Interviewer: The target is a DUF3240 domain-containing protein from Betaproteobacteria: MPDDSPAPGLVLLTLVVPVDLEEALSDLLLRAPDLAGFTVVAAEGHGTSVALVEPAERVRGYARRVYVQTVAQRARADALLAAIRAALPHANLYFWMTPVLAGGRLA

The starting antibody Fv, with heavy (H:) and light (L:) chains each numbered sequentially, is: VH: QVQLQESGPGLVKPSETLSLTCTVSGFSVSRAHWHWVRQAPGKGLEWLGVINSAGTTSYNTPFTSRLTISVDTSKNQFSLKLSSVTAADTAVYYCARAHRGGLLHWGQGTLVTVSS VL: EIVLTQSPDFQSVTPKEKVTITCRASQSVSFLLHWYQQKPDQSPKLLIKHISELQSGIPSRFSGSGSGTDFTLTINSLEAEDAATYYCQQKLKSPYTFGQGTKLEIK

Structure prediction before any mutation:
Amino acid sequence: MPDDSPAPGLVLLTLVVPVDLEEALSDLLLRAPDLAGFTVVAAEGHGTSVALVEPAERVRGYARRVYVQTVAQRARADALLAAIRAALPHANLYFWMTPVLAGGRLA
Amino acid sequence: QVQLQESGPGLVKPSETLSLTCTVSGFSVSRAHWHWVRQAPGKGLEWLGVINSAGTTSYNTPFTSRLTISVDTSKNQFSLKLSSVTAADTAVYYCARAHRGGLLHWGQGTLVTVSS
Amino acid sequence: EIVLTQSPDFQSVTPKEKVTITCRASQSVSFLLHWYQQKPDQSPKLLIKHISELQSGIPSRFSGSGSGTDFTLTINSLEAEDAATYYCQQKLKSPYTFGQGTKLEIK
Repeated sequence: MPDDSPAPGLVLLTLVVPVDLEEALSDLLLRAPDLAGFTVVAAEGHGTSVALVEPAERVRGYARRVYVQTVAQRARADALLAAIRAALPHANLYFWMTPVLAGGRLA
Repeated sequence: QVQLQESGPGLVKPSETLSLTCTVSGFSVSRAHWHWVRQAPGKGLEWLGVINSAGTTSYNTPFTSRLTISVDTSKNQFSLKLSSVTAADTAVYYCARAHRGGLLHWGQGTLVTVSS
Repeated sequence: EIVLTQSPDFQSVTPKEKVTITCRASQSVSFLLHWYQQKPDQSPKLLIKHISELQSGIPSRFSGSGSGTDFTLTINSLEAEDAATYYCQQKLKSPYTFGQGTKLEIK
């Protein structure tokens, strides 16, 4: 039975991940049960609120980041965040959730 | 079955650019994270860098100014360019693919000698 | 940068003995610690991922244990074909460093 029908609480979880932690996060997500998948998008962090902690970042003046994005039910996204916090407790990650009106496979 | 094979010149002159290509078979180069690792004769493994499916790179600190990793999706290849080489860059160079955590798939390695 | 220090650098061992190789990280690497075997003139081969997950096709005499900063590769009842150099690698945070290696030779 397809589980692609819209349901209350569907969200897009976006994690802003330093490049040096991307593989760790991807590995954690691939081990997560019932996760449909995730997408990685290249990004750059700019502005005075973006911490520049790596030497290369301090030279160039901005932080390279990736967005890691997955669509999940809100409760599942919360559980993923808890798992990430438990597995990577010192990671410098930022996240947000966006409501998703509908999602699923077209075929 | 995923296979990786390194290719490129085995001899590079000091101060020039070392350029290697890894040809990927049995898997799309656009859908994974691709690593370069090297090993100087008689020494241990040294991680050089990675390029992910979105084209984002991360390099080992001593190489950030000299190393470029790139992907050519039309040829199903990824490559390494290391500029301003010295004798210290003489090594066997491996390409590798991460799969579920570890570096599961490795090329056979290619020796690059930096000498006049 | 996370430094991995292996011990010992070299060990001469007798077949059927139990061999223990340690890897100590300069800071916690969570569960993101992998072990590789490299025989002379060959590419490295993944043995164990995520501390203790034995890679498919690797004999059950190999096992891994540890947590945080201290990790152990164990070879129960060593075979002659296990003569090789063994490396740990952390993939928590780029650069994804290797230990310096432990060479095992058979007496």

Designer: All structures and outcomes here are computed predictions, not laboratory measurements.

Interviewer: What does the first trial, L:K91P in CDR-L3, do?

Designer: It gives a predicted loss. Neither design has a reliable placement on the target, so contacts cannot explain it. The start remains the reference, meaning the best design so far.

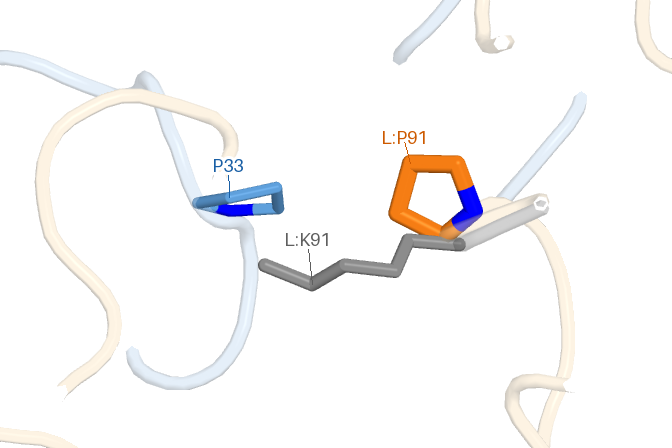
L:K91P near target Pro33, with the old binder laid onto the new pose (old side chain gray, new orange, target blue). Dashes in these pictures mark polar contacts in a single prediction; the text goes by what most predictions agree on, which may be fewer bonds.

Interviewer: And L:K91N, at the same position?

Designer: This swap is also expected to hurt, again with no dependable pose. Both replacements remove a positive charge, which may be what matters. L:Lys91 stays.

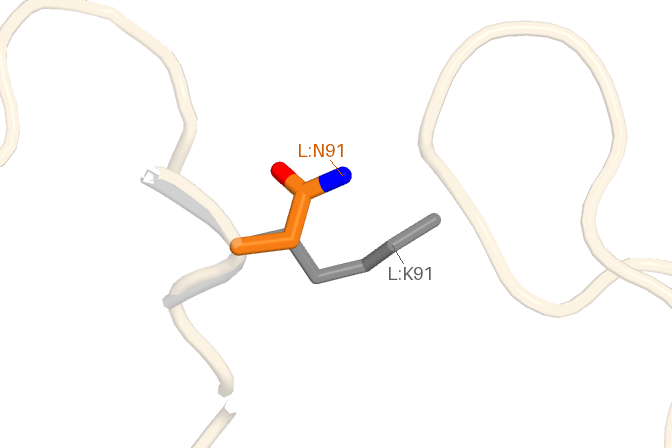
L:K91N, with the old binder laid onto the new pose and no target residue close enough to draw.

Interviewer: What about L:S94A, further along that loop?

Designer: Predicted binding is stronger, and this becomes the reference. The complex now has a credible pose, with L:Ala94 resting against target Asp20 and their backbones hydrogen-bonded. Serine has the same backbone atoms, so the benefit may come from removing a hydroxyl that fits poorly here.

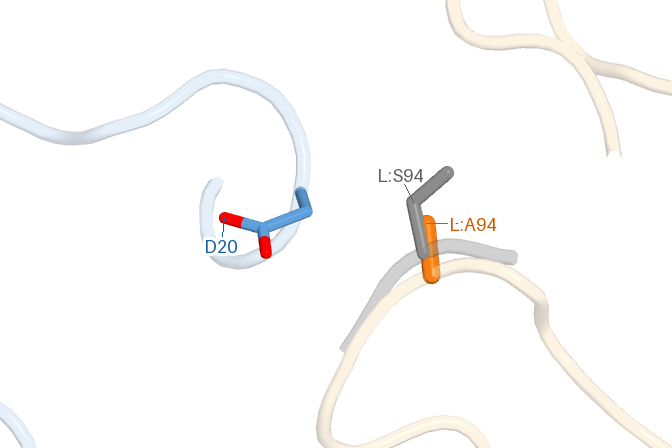
L:S94A beside target Asp20.

Interviewer: How does H:S58N in CDR-H2 fare?

Designer: It is a predicted gain and is carried forward. Serine makes no lasting contact, whereas asparagine touches target Val19 and hydrogen-bonds to Asp20. The longer side chain probably brings a donor within reach of that acidic residue.

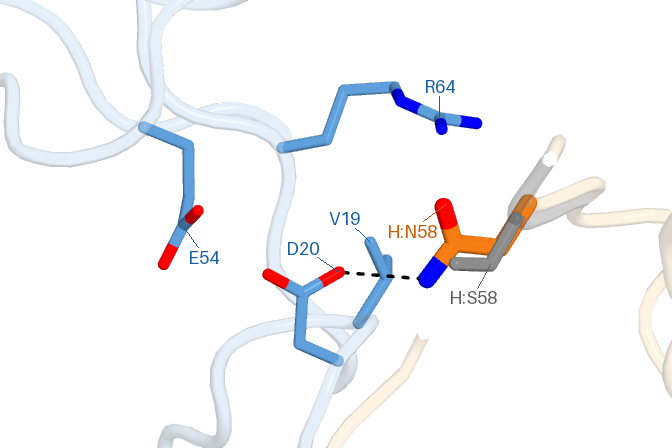
H:S58N with target Val19, Asp20, Glu54 and Arg64.

Interviewer: What happens with L:L32K in CDR-L1?

Designer: The predicted effect is strongly negative, so the reference stands. Leucine lies against target Ala24 and Asp27; with lysine, the antibody has no convincing placement. Although a positive charge might seem to suit Asp27, this helical surface apparently prefers nonpolar packing.

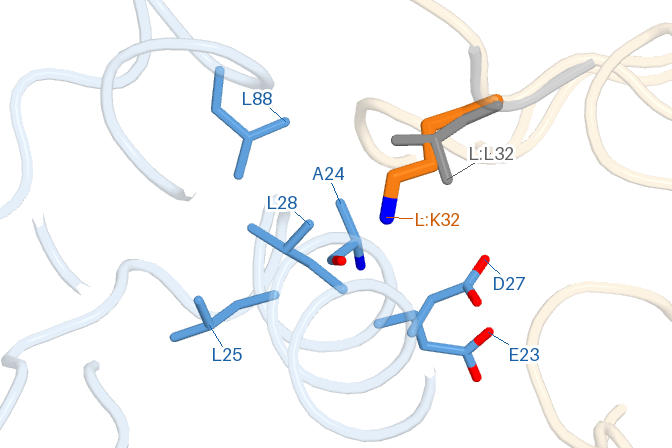
L:L32K laid onto the earlier pose, with target residues including Ala24, Asp27, Leu28 and Leu88.

Interviewer: And L:H50K in CDR-L2?

Designer: It is predicted to be very harmful and is dropped. Histidine hydrogen-bonds to target Asp27 and fits against both Asp27 and Arg31, while the lysine variant's pose is uncertain. Lysine lacks the flat ring, and its charge may repel Arg31.

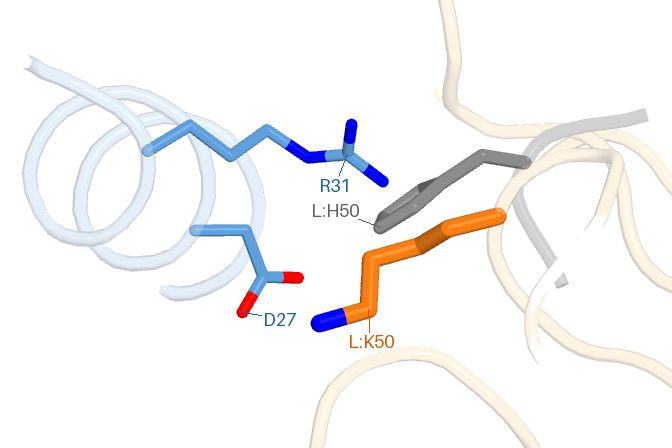
L:H50K with target Asp27 and Arg31.

Interviewer: Back in CDR-L3, what does L:K93G do?

Designer: Predicted binding is much weaker, so lysine stays. L:Lys93 lies along target Asp20 and Leu21 and forms a salt bridge with Glu54, whereas glycine only grazes Asp20. Hydrogen bonds also disappear elsewhere, from H:His33 to target Glu22, H:Asn58 to Asp20 and L:His50 to Asp27. This suggests that the lysine helps seat the whole antibody.

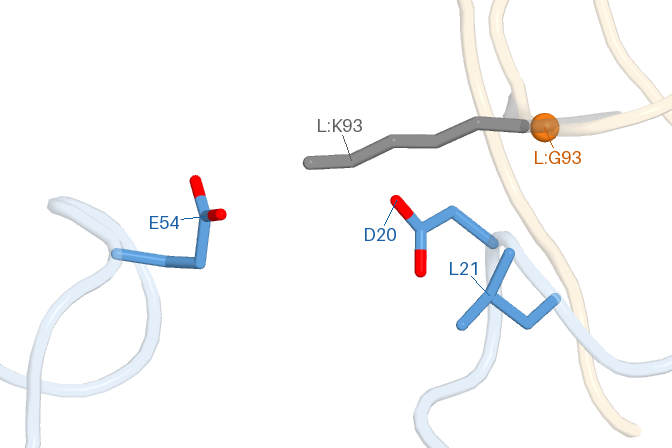
L:K93G with target Asp20, Leu21 and Glu54.

Interviewer: What comes of H:G101Y in CDR-H3?

Designer: A large predicted loss, which leaves the reference unchanged. Glycine just brushes target Asp27, and with tyrosine no trustworthy pose emerges. There may be no room for a ring, or the loop may need glycine's backbone freedom.

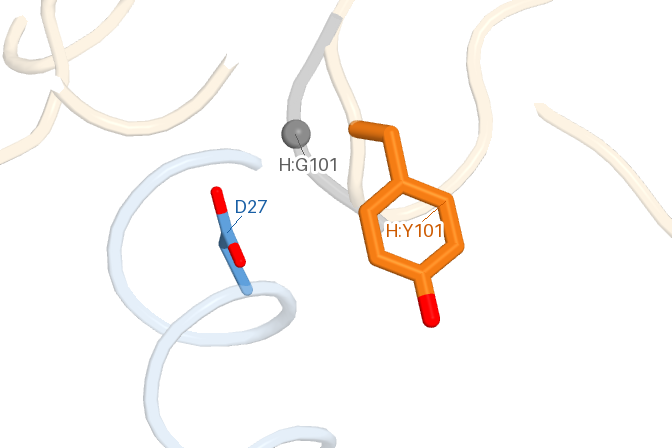
H:G101Y beside target Asp27.

Interviewer: How does L:A94R compare with the reference?

Designer: It is expected to hurt badly, and alanine is retained. The backbone hydrogen bond and packing at target Asp20 give way to an unreliable pose. Despite the acidic surroundings, arginine is plausibly too bulky where the backbones approach so closely.

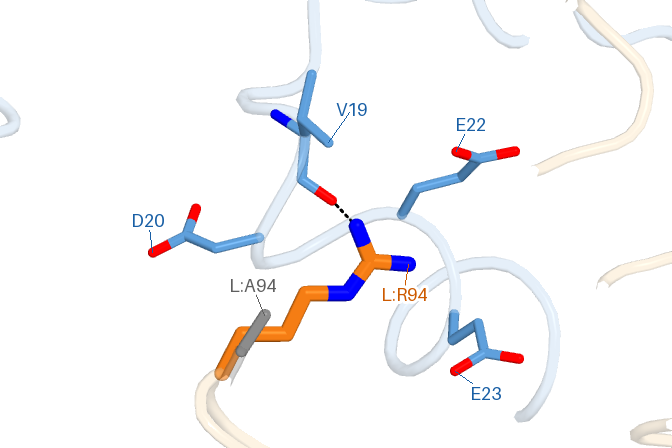
L:A94R with target Val19, Asp20, Glu22 and Glu23.

Interviewer: What about L:K91I?

Designer: This swap brings a large predicted loss and is set aside. In the reference, L:Lys91 forms a salt bridge with target Glu23. Isoleucine cannot, and the variant has no clear placement. Proline and asparagine also lose here, consistent with a need for the charge.

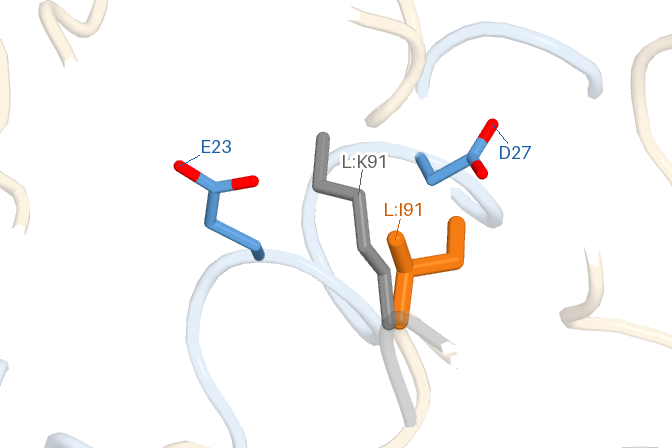
L:K91I laid onto the earlier pose, with target Glu23 and Asp27.

Interviewer: And H:H33N in CDR-H1?

Designer: It is predicted to be helpful and joins the reference. Like histidine, asparagine hydrogen-bonds to target Glu22 and Glu23, though it gives up the packing against Glu22. Meanwhile, H:Ala54 gains contact with target Val41. The smaller donor may let the heavy chain settle closer.

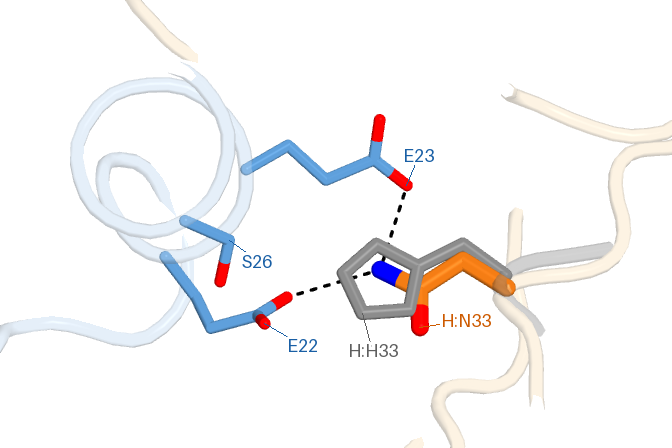
H:H33N with target Glu22, Glu23 and Ser26.

Interviewer: What does the trial of L:A94Q show?

Designer: The predicted effect is negative, so alanine stays. Glutamine preserves the backbone bond and packing at target Asp20, but other contacts shift. H:Asn58 trades its hydrogen bond to Asp20 for contact with target Val19, L:Tyr96 bonds to target Glu23 instead of the Asp20 backbone, and the H:Gly101 backbone gains a bond to target Asp27. The losses around Asp20 seem to outweigh the gains. Together with serine and arginine, this suggests the position favors something small and nonpolar.

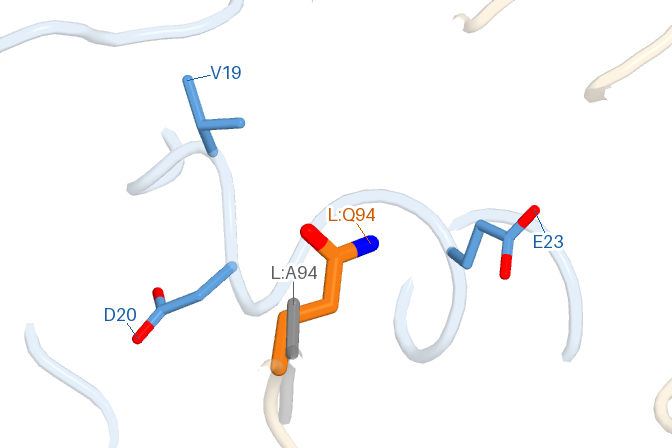
L:A94Q with target Val19, Asp20 and Glu23.

Interviewer: How about L:L32F?

Designer: Predicted binding is stronger, making this the new reference. Phenylalanine keeps leucine's contacts with target Ala24 and Asp27 and also reaches Leu28 and Leu88. Its broad ring appears to cover a hydrophobic patch more fully, which would also explain lysine's poor showing.

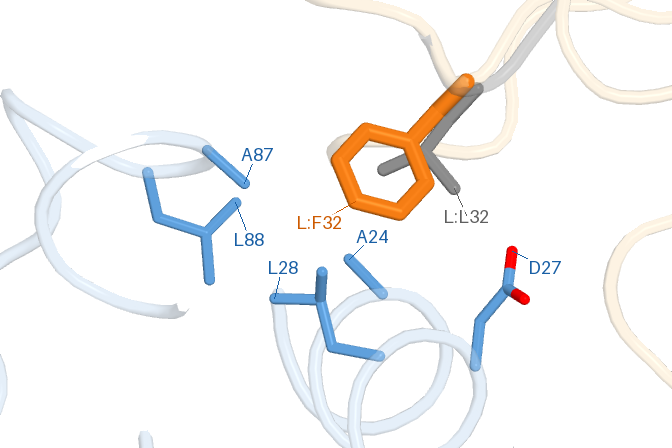
L:L32F with target Ala24, Asp27, Leu28, Ala87 and Leu88.

Interviewer: What does L:Q55A in CDR-L2 do?

Designer: It is predicted to be harmless, with no real advantage, so the reference keeps glutamine. Neither residue holds a contact with the target, which probably explains the indifference.

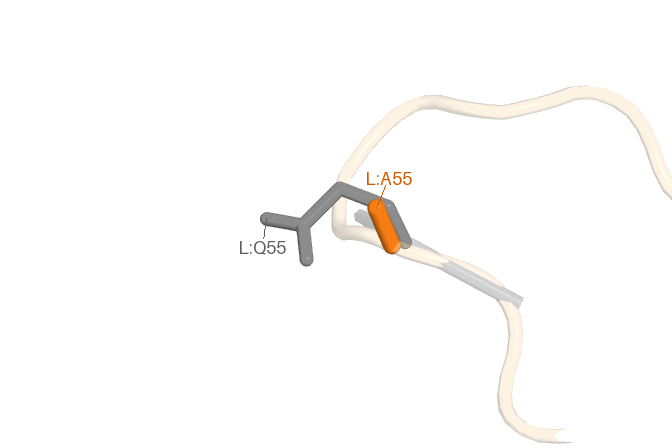
L:Q55A, with no target residue near enough to draw.

Interviewer: And H:N58I?

Designer: Predicted binding is about the same, and asparagine stays. Isoleucine replaces the hydrogen bond to target Asp20 with packing against Val19 and Asp20. Bonds from H:Asn52 to target Glu22 and from L:Tyr96 to the Asp20 backbone also go. The added nonpolar contact may offset these losses.

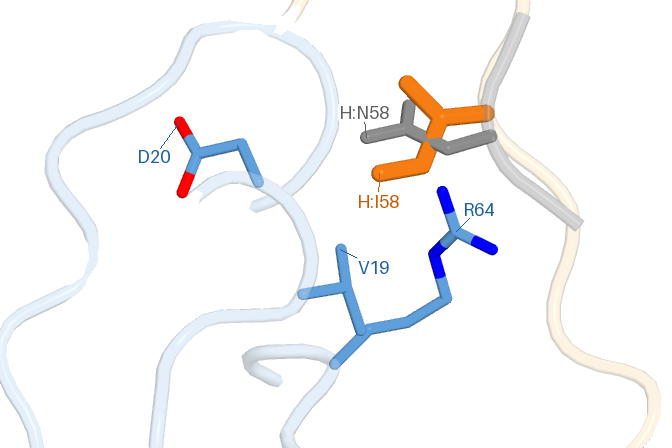
H:N58I with target Val19, Asp20 and Arg64.

Interviewer: What happens with H:L104A in CDR-H3?

Designer: The predicted effect is neutral, and the swap is not adopted. Neither side chain consistently touches the target. The bond from H:Asn52 to target Glu22 is lost at no evident cost, suggesting that it is dispensable.

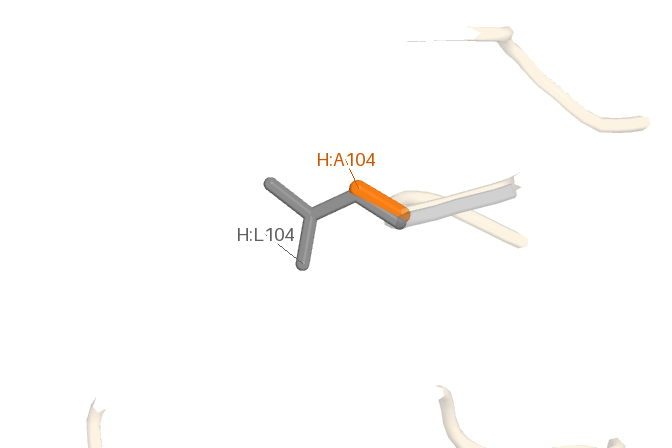
H:L104A, with no target residue within drawing range.

Interviewer: Which design is best overall?

Designer: The one combining L:S94A, H:S58N, H:H33N and L:L32F. Its predicted binding is far stronger than the start's, and its interface is modelled with confidence.

Its sequence is: VH: QVQLQESGPGLVKPSETLSLTCTVSGFSVSRANWHWVRQAPGKGLEWLGVINSAGTTNYNTPFTSRLTISVDTSKNQFSLKLSSVTAADTAVYYCARAHRGGLLHWGQGTLVTVSS VL: EIVLTQSPDFQSVTPKEKVTITCRASQSVSFFLHWYQQKPDQSPKLLIKHISELQSGIPSRFSGSGSGTDFTLTINSLEAEDAATYYCQQKLKAPYTFGQGTKLEIK

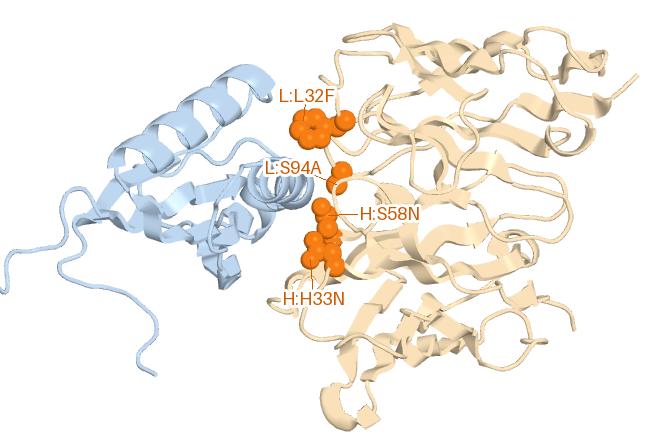
The whole final complex, with the target pale blue, the binder pale orange and side chains that differ from the start as orange spheres.

Interviewer: What does this target want from a binder?

Designer: The predictions favor hydrogen-bond donors and well-placed charges along its acidic helix. Target Glu23 takes a salt bridge from L:Lys91 and hydrogen bonds from H:His35 and the compact H:Asn33. Target Asp20 is held by the small L:Ala94, the long L:Lys93, L:Tyr96 and H:Asn58, where isoleucine serves about equally well.

Further along, they favor rings. L:Phe32 covers target Ala24, Leu28 and Leu88, with L:Phe31 alongside. L:His50 bonds to target Asp27 and Arg31, and that arginine also pairs with L:Glu53.

They argue against removing the lysines at L:91 and L:93, putting bulk at L:94 or H:101, and placing lysine at L:32 or L:50. A nearby acidic residue is not enough to make a positive charge useful, because the side chain apparently must also fit the space and preserve the packing.